# Binder mutations against a Lactobacillus helix-turn-helix protein

The target is a helix-turn-helix type 11 domain-containing protein from Lactobacillus.

Target sequence: MESVQTELNLFGLVFPDKETKLTELEKKVFNLIPVGKENAVTSSYIATTLKISKRLVTEQIRRLRLKSRDIGSTTSEGYYRFKNPQEYAEYRSKAEKEQSRRNEVIKAMRLTPMAKKLTAEMNQTAKQKTRKKE

Starting binder sequence: SEVERLRADLADVRAIKAEIQAAKDAGDKDAMARAFEKFMAFNKAWDADGPDDPDDFEVDLPGEEGELISMILSTMTEIVLLIQEFEEAHQ

Here is the predicted structure of the unmutated complex.
Amino acid sequence: MESVQTELNLFGLVFPDKETKLTELEKKVFNLIPVGKENAVTSSYIATTLKISKRLVTEQIRRLRLKSRDIGSTTSEGYYRFKNPQEYAEYRSKAEKEQSRRNEVIKAMRLTPMAKKLTAEMNQTAKQKTRKKE
Amino acid sequence: SEVERLRADLADVRAIKAEIQAAKDAGDKDAMARAFEKFMAFNKAWDADGPDDPDDFEVDLPGEEGELISMILSTMTEIVLLIQEFEEAHQ
């Protein structure tokens, strides 16, 4: 008894039906993403299964998220679909914290010696343009 | 430079798309198989330096790099759809 089709290849693929507003490739990718963080699959697994680039998988995930699909991720384990609101809240909190940390670093980098040098160079260029207009 | 490498990659994947389109238009299974092998080789080389973080979206890179990557990925998507159409026509 076969309850789940688990093997896909690009030639002769069985295409799952009827995901509203998803392209065929988006549907294939989404159907390989399991429910529950503990079941996460890597982009490499999805890429090998569909015989597409791993980097194309990542783009499809981006498009699926922009279409409001419940997809979380971890760096070490890959992609999963949120099984409940708590898994969504955990992913959102992690993503927000990571963004805040990146923002802190970028803010500090504005005071590096090369950032200050760039600002001085831009000020000299602006002075030169002002003189040429005269 | 990285932009020059990306421009070359875009040209390569567009050439592969053109081969796949021609094989599809001709109904030529052998040409399609050869073009598909080129596509798989491109995918392997393309992935060699890809990001490790599943949430690192390269299309968000600023300027010309992000734009070129987006065009490459869109062209790859078109290739996958063309192969799918070919398979449906020759089932």

All structures and binding effects described here are computed, and none has been measured.

## Step 1: Asp55Ile

Problem: What happens when Asp55, in a binder loop, becomes isoleucine?

Solution: The mutation is predicted to destabilize the complex and is dropped. Asp55 forms a salt bridge with target Arg65 and hydrogen bonds with target Ser73 and Tyr91. A hydrocarbon side chain can make none of these, which probably explains the result, although the variant cannot be placed reliably on the target.

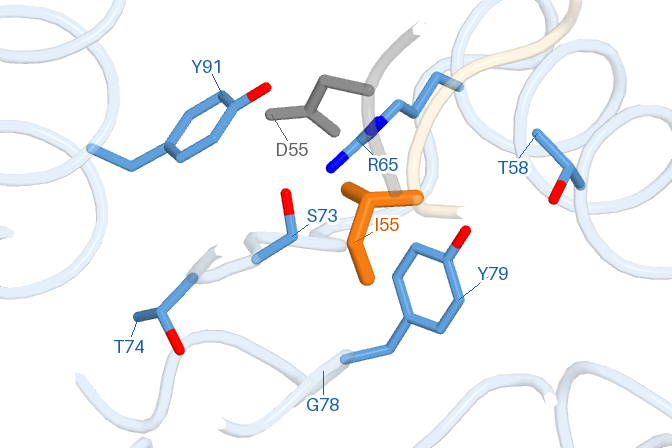
Asp55Ile is overlaid on the earlier pose, with the old side chain gray, the new one orange, and target residues, including Arg65, Ser73 and Tyr91, blue. Only one of the repeated predictions is pictured each time, with dashes for its possible hydrogen bonds; the discussion ignores those that don't recur across predictions.

## Step 2: Pro54Trp

Problem: How does tryptophan fare in place of the neighboring loop residue, Pro54?

Solution: It is predicted to bind far worse, so proline stays. Pro54 rests against target Thr75 and Tyr79, and its backbone hydrogen-bonds to that tyrosine. The variant's pose is uncertain, but a bulky indole may not fit where the compact proline ring sits.

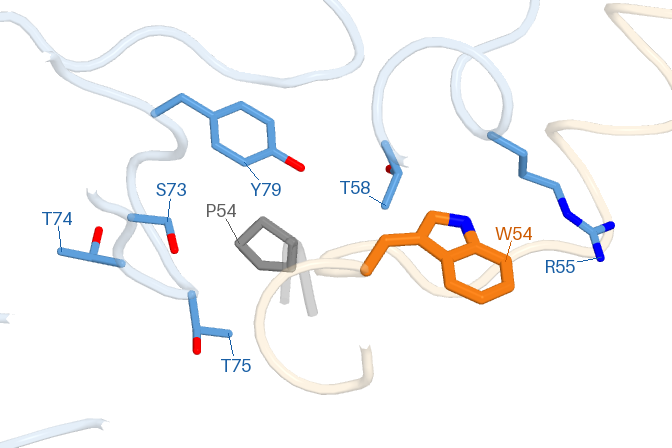
Pro54Trp is overlaid on the earlier pose near target Thr75 and Tyr79.

## Step 3: Asp49Arg

Problem: What follows from reversing a charge in binder helix 2 with Asp49Arg?

Solution: The variant outperforms the start in silico and becomes the best design so far. Both side chains only graze target Arg55, so direct contacts do not explain the gain. Elsewhere, binder Met76 now meets target Ser53, which may reflect a small shift in fit.

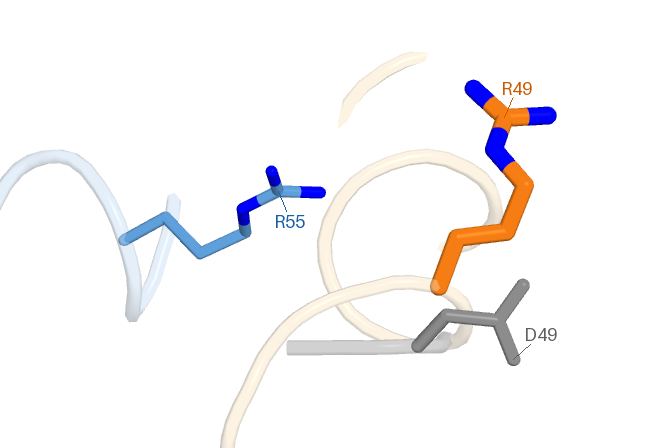
Asp49Arg is shown with target Arg55.

## Step 4: Asp56Phe

Problem: Does replacing the binder loop's Asp56 with phenylalanine matter?

Solution: The mutation is expected to help and is carried forward with Arg49. Neither residue does more than brush target Thr58. An effect on the loop's shape or charge is possible, but the contacts leave the cause open.

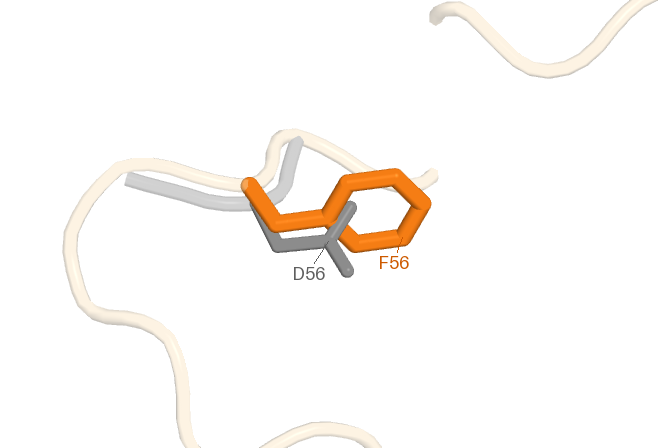
Asp56Phe is shown with no target residue close enough to draw.

## Step 5: Asp55Thr

Problem: How does a small polar residue, threonine, do at binder loop position 55?

Solution: It is computed to be strongly unfavorable, and aspartate stays. Threonine keeps none of the bonds to target Arg65, Ser73 and Tyr91, and binder Pro54 loses its backbone hydrogen bond to target Tyr79. Together with the isoleucine result, this suggests that the site needs a carboxylate, and perhaps also dislikes branching near the backbone.

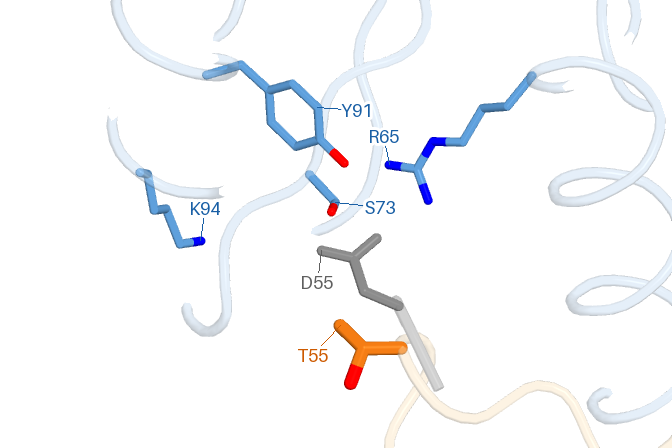
Asp55Thr is shown with target Arg65, Ser73, Tyr91 and Lys94.

## Step 6: Phe57Pro

Problem: What does proline do in place of Phe57 in the binder loop?

Solution: It underperforms the best design so far in silico and is set aside. Phe57 lies against target Thr58 and Arg62, whereas proline makes no lasting contact. Proline may also distort the loop, since binder Asp52 loses its salt bridge to target Lys54 and binder Pro54 its hydrogen bond to target Tyr79.

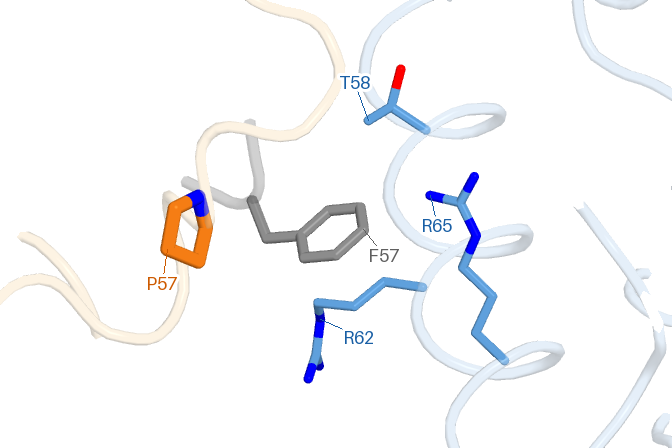
Phe57Pro is shown with target Thr58, Arg62 and Arg65.

## Step 7: Pro51Phe

Problem: What about the opposite exchange, Pro51Phe, in the same loop?

Solution: This mutation is expected to hurt and is not kept. Pro51 lightly touches target Arg55, while phenylalanine finds no stable partner. Binder Asp55 gains a salt bridge to target Lys94, but binder Asp52 loses its own to target Lys54. Proline's rigidity may help position its neighbors.

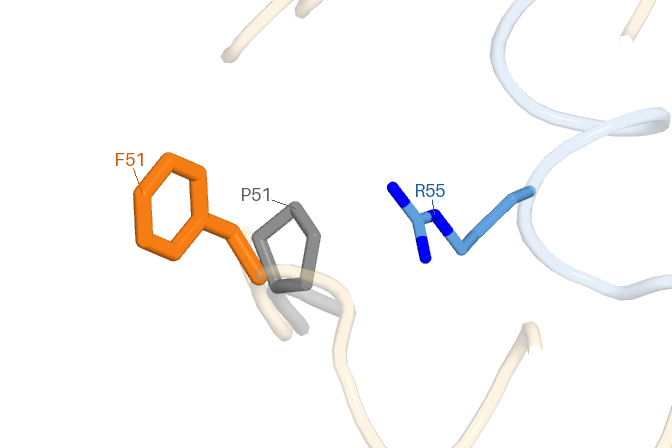
Pro51Phe is shown with target Arg55.

## Step 8: Phe36Leu

Problem: How does the binder respond when Phe36 in helix 2 shrinks to leucine?

Solution: Predicted binding is essentially unchanged, and the best design so far retains Phe36. The ring only skims target Lys51, and leucine has no consistent contact, so this position probably adds little to the interface.

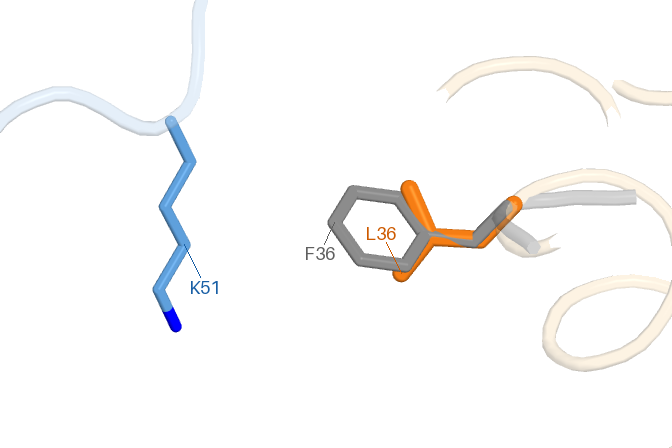
Phe36Leu is shown with target Lys51.

## Step 9: Arg49Trp

Problem: What happens if Arg49 in binder helix 2 becomes tryptophan?

Solution: The mutation is predicted to destabilize the complex greatly, so arginine stays. Both residues make only glancing contact with target Arg55. Elsewhere, binder Val59, Met76 and Gln84 lose contacts with target Glu59, Ser53 and Lys28, respectively. Position 49 therefore seems to act indirectly.

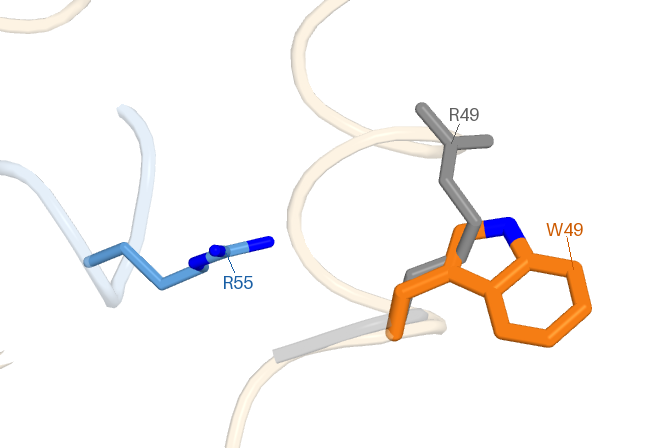
Arg49Trp is shown with target Arg55.

## Step 10: Gln84Phe

Problem: What is the effect of exchanging polar Gln84 in binder helix 3 for phenylalanine?

Solution: The variant is predicted to bind better, and Phe84 joins Arg49 and Phe56. Glutamine hydrogen-bonds to target Lys28, whereas the ring settles against target Glu24, Leu25 and Lys28. The leucine and the carbon stems of its charged neighbors probably offer a suitable nonpolar patch. Binder Ser74 and Thr77 also gain hydrogen bonds to target Arg63 and Gln60, although binder Asp55 loses its bond to target Tyr91.

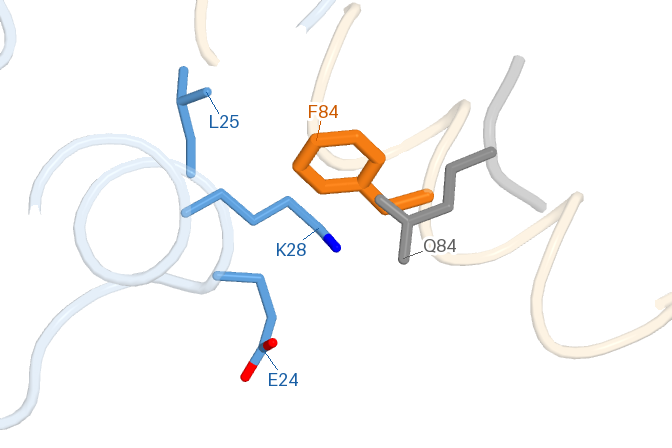
Gln84Phe is shown with target Glu24, Leu25 and Lys28.

## Step 11: Glu58Leu

Problem: How does leucine compare with Glu58 in the binder loop?

Solution: It is computed to be unfavorable and is dropped. A salt bridge to target Arg55 gives way to simple packing. New hydrogen bonds from the binder backbone to that arginine apparently do not make up for the lost charge pairing.

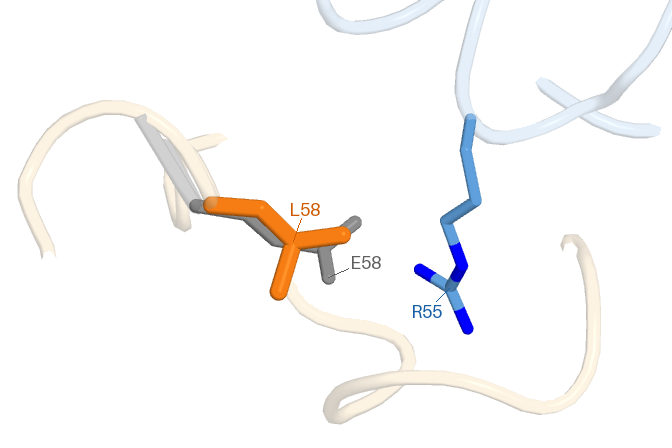
Glu58Leu is shown with target Arg55.

## Step 12: Trp46Asp

Problem: What results from replacing Trp46 in binder helix 2 with aspartate?

Solution: The variant is predicted to bind worse, so tryptophan remains. Trp46 leans on target Arg55 and hydrogen-bonds to it through the backbone. Aspartate instead forms a salt bridge with that arginine and a hydrogen bond to target Ser53, but binder Asp47 loses its hydrogen bonds to both. The adjacent aspartates may compete, and the broad aromatic surface is gone.

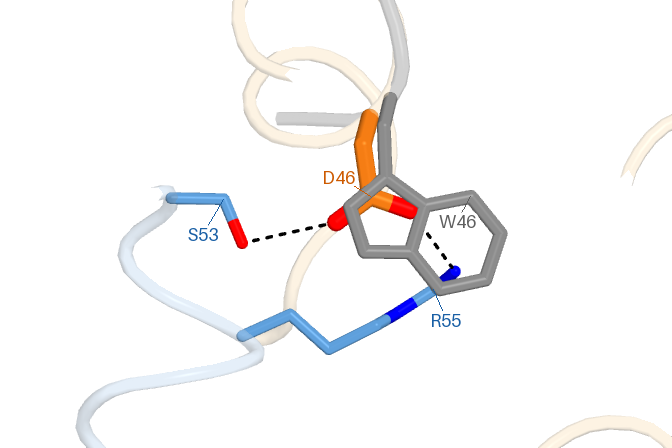
Trp46Asp is shown with target Ser53 and Arg55.

## Step 13: Asp52Leu

Problem: What changes when the binder loop's Asp52 becomes leucine, similar in shape but nonpolar?

Solution: In silico, the variant underperforms, and it is not carried forward. Leucine lies against target Lys54 and Arg55 but gives up aspartate's salt bridge to the lysine. Opposite charge appears to be worth more than packing on this basic patch.

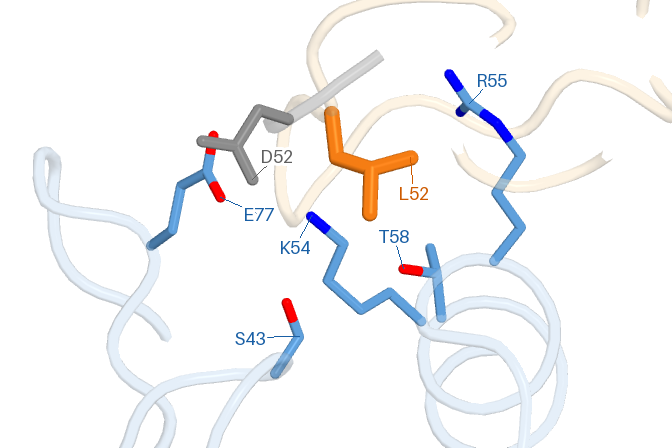
Asp52Leu is shown with target residues including Lys54 and Arg55.

## Step 14: Asn43Tyr

Problem: How does the larger tyrosine fare in place of Asn43 in binder helix 2?

Solution: It is expected to hurt considerably, and asparagine stays. Asn43 sits against target Ser53. Tyrosine keeps that contact, reaches target Lys51 and Ile52, and hydrogen-bonds to the lysine's backbone, while binder Met40 loses its packing there. Crowding is possible, but the contacts do not explain so large a drop.

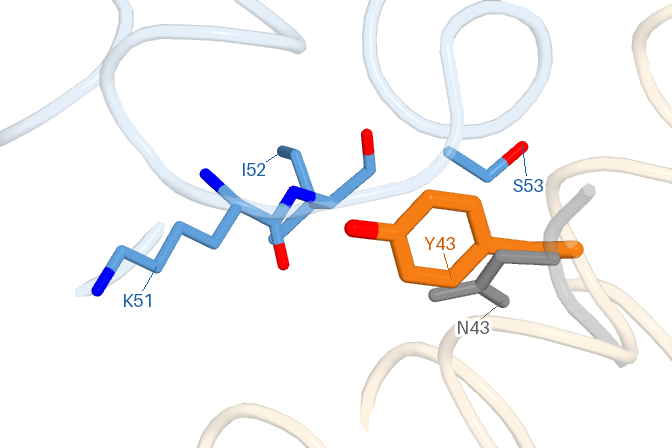
Asn43Tyr is shown with target Lys51, Ile52 and Ser53.

## Step 15: Glu58Arg

Problem: What does the charge reversal Glu58Arg do in the binder loop?

Solution: Far worse binding is predicted, so glutamate is retained. The salt bridge to target Arg55 disappears, and the new arginine holds no persistent contact. Repulsion between like charges may explain why this costs more than leucine does.

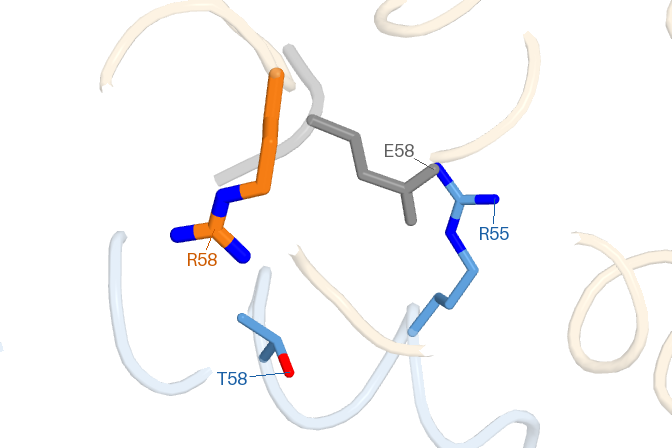
Glu58Arg is shown with target Arg55 and Thr58.

## Step 16: Asp47Arg

Problem: What happens when arginine replaces Asp47 in binder helix 2?

Solution: The mutation is computed to be highly unfavorable and is discarded. Asp47 hydrogen-bonds to target Ser53 and to the backbone of target Lys54 and Arg55. This resembles a carboxylate capping the exposed NH groups at the start of a helix. Arginine is poorly suited to that role, though the variant yields no reliable pose to inspect.

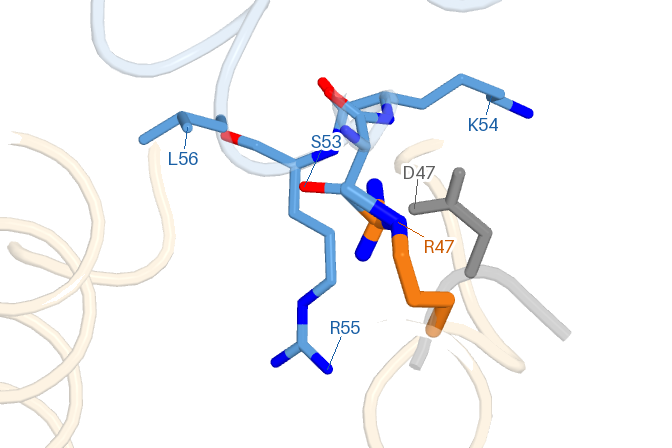
Asp47Arg is overlaid on the earlier pose near target Ser53, Lys54, Arg55 and Leu56.

## Step 17: Glu58Tyr

Problem: How does tyrosine perform at binder loop position 58?

Solution: It is predicted to destabilize the complex, and Glu58 stays. Tyrosine touches target Arg55 and hydrogen-bonds to it, but the salt bridge is lost. The series suggests that charge governs this position, with negative ahead of neutral and neutral ahead of positive.

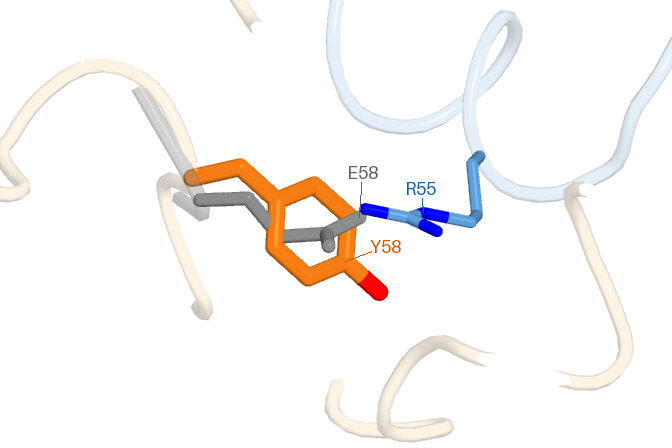
Glu58Tyr is shown with target Arg55.

## Step 18: Met76Phe

Problem: What comes of swapping Met76 in binder helix 3 for phenylalanine?

Solution: The variant underperforms by a wide margin in silico, so methionine is kept. Both residues contact target Leu56. Binder Asp47, however, loses its hydrogen bond to target Ser53, while binder Asn43 gains one to that serine's backbone. The rigid ring may disturb a fit that flexible methionine allows.

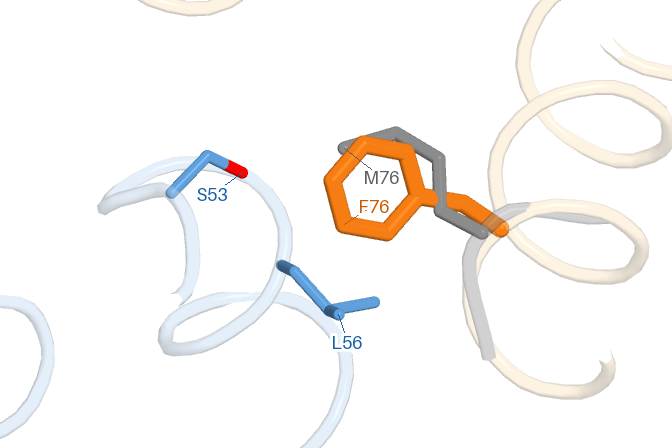
Met76Phe is shown with target Ser53 and Leu56.

## The best design overall

The design from step 10 carries Asp49Arg, Asp56Phe and Gln84Phe. It is predicted to bind far better than the start, and its interface is modelled with confidence.

Final binder sequence: SEVERLRADLADVRAIKAEIQAAKDAGDKDAMARAFEKFMAFNKAWDARGPDDPDFFEVDLPGEEGELISMILSTMTEIVLLIFEFEEAHQ

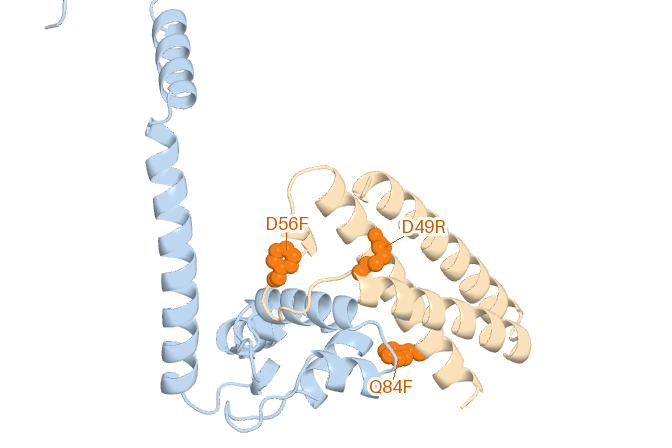
The whole final complex shows the target in pale blue, the binder in pale orange, and the side chains that differ from the start as orange spheres.

## What this target wants from a binder

The predictions favor precisely placed acidic side chains. Binder Asp47 meets the target backbone at Lys54 and Arg55, while binder Asp52, Asp55 and Glu58 pair with target Lys54, Arg65 and Arg55, respectively.

They also favor well-fitted packing: binder Trp46 on target Arg55, binder Pro54 on target Thr75 and Tyr79, binder Phe57 on target Thr58 and Arg62, binder Met76 on target Leu56, and binder Phe84 around target Leu25. At the binder's margins, Arg49, Pro51 and Phe56 are preferred for less clear reasons.

The models argue against neutralizing or reversing the paired acids, adding aromatic bulk at binder positions 43, 49, 51, 54 or 76, and placing aspartate at 46 or proline at 57. Extra contacts alone do not ensure better predicted binding, especially when they displace existing ones.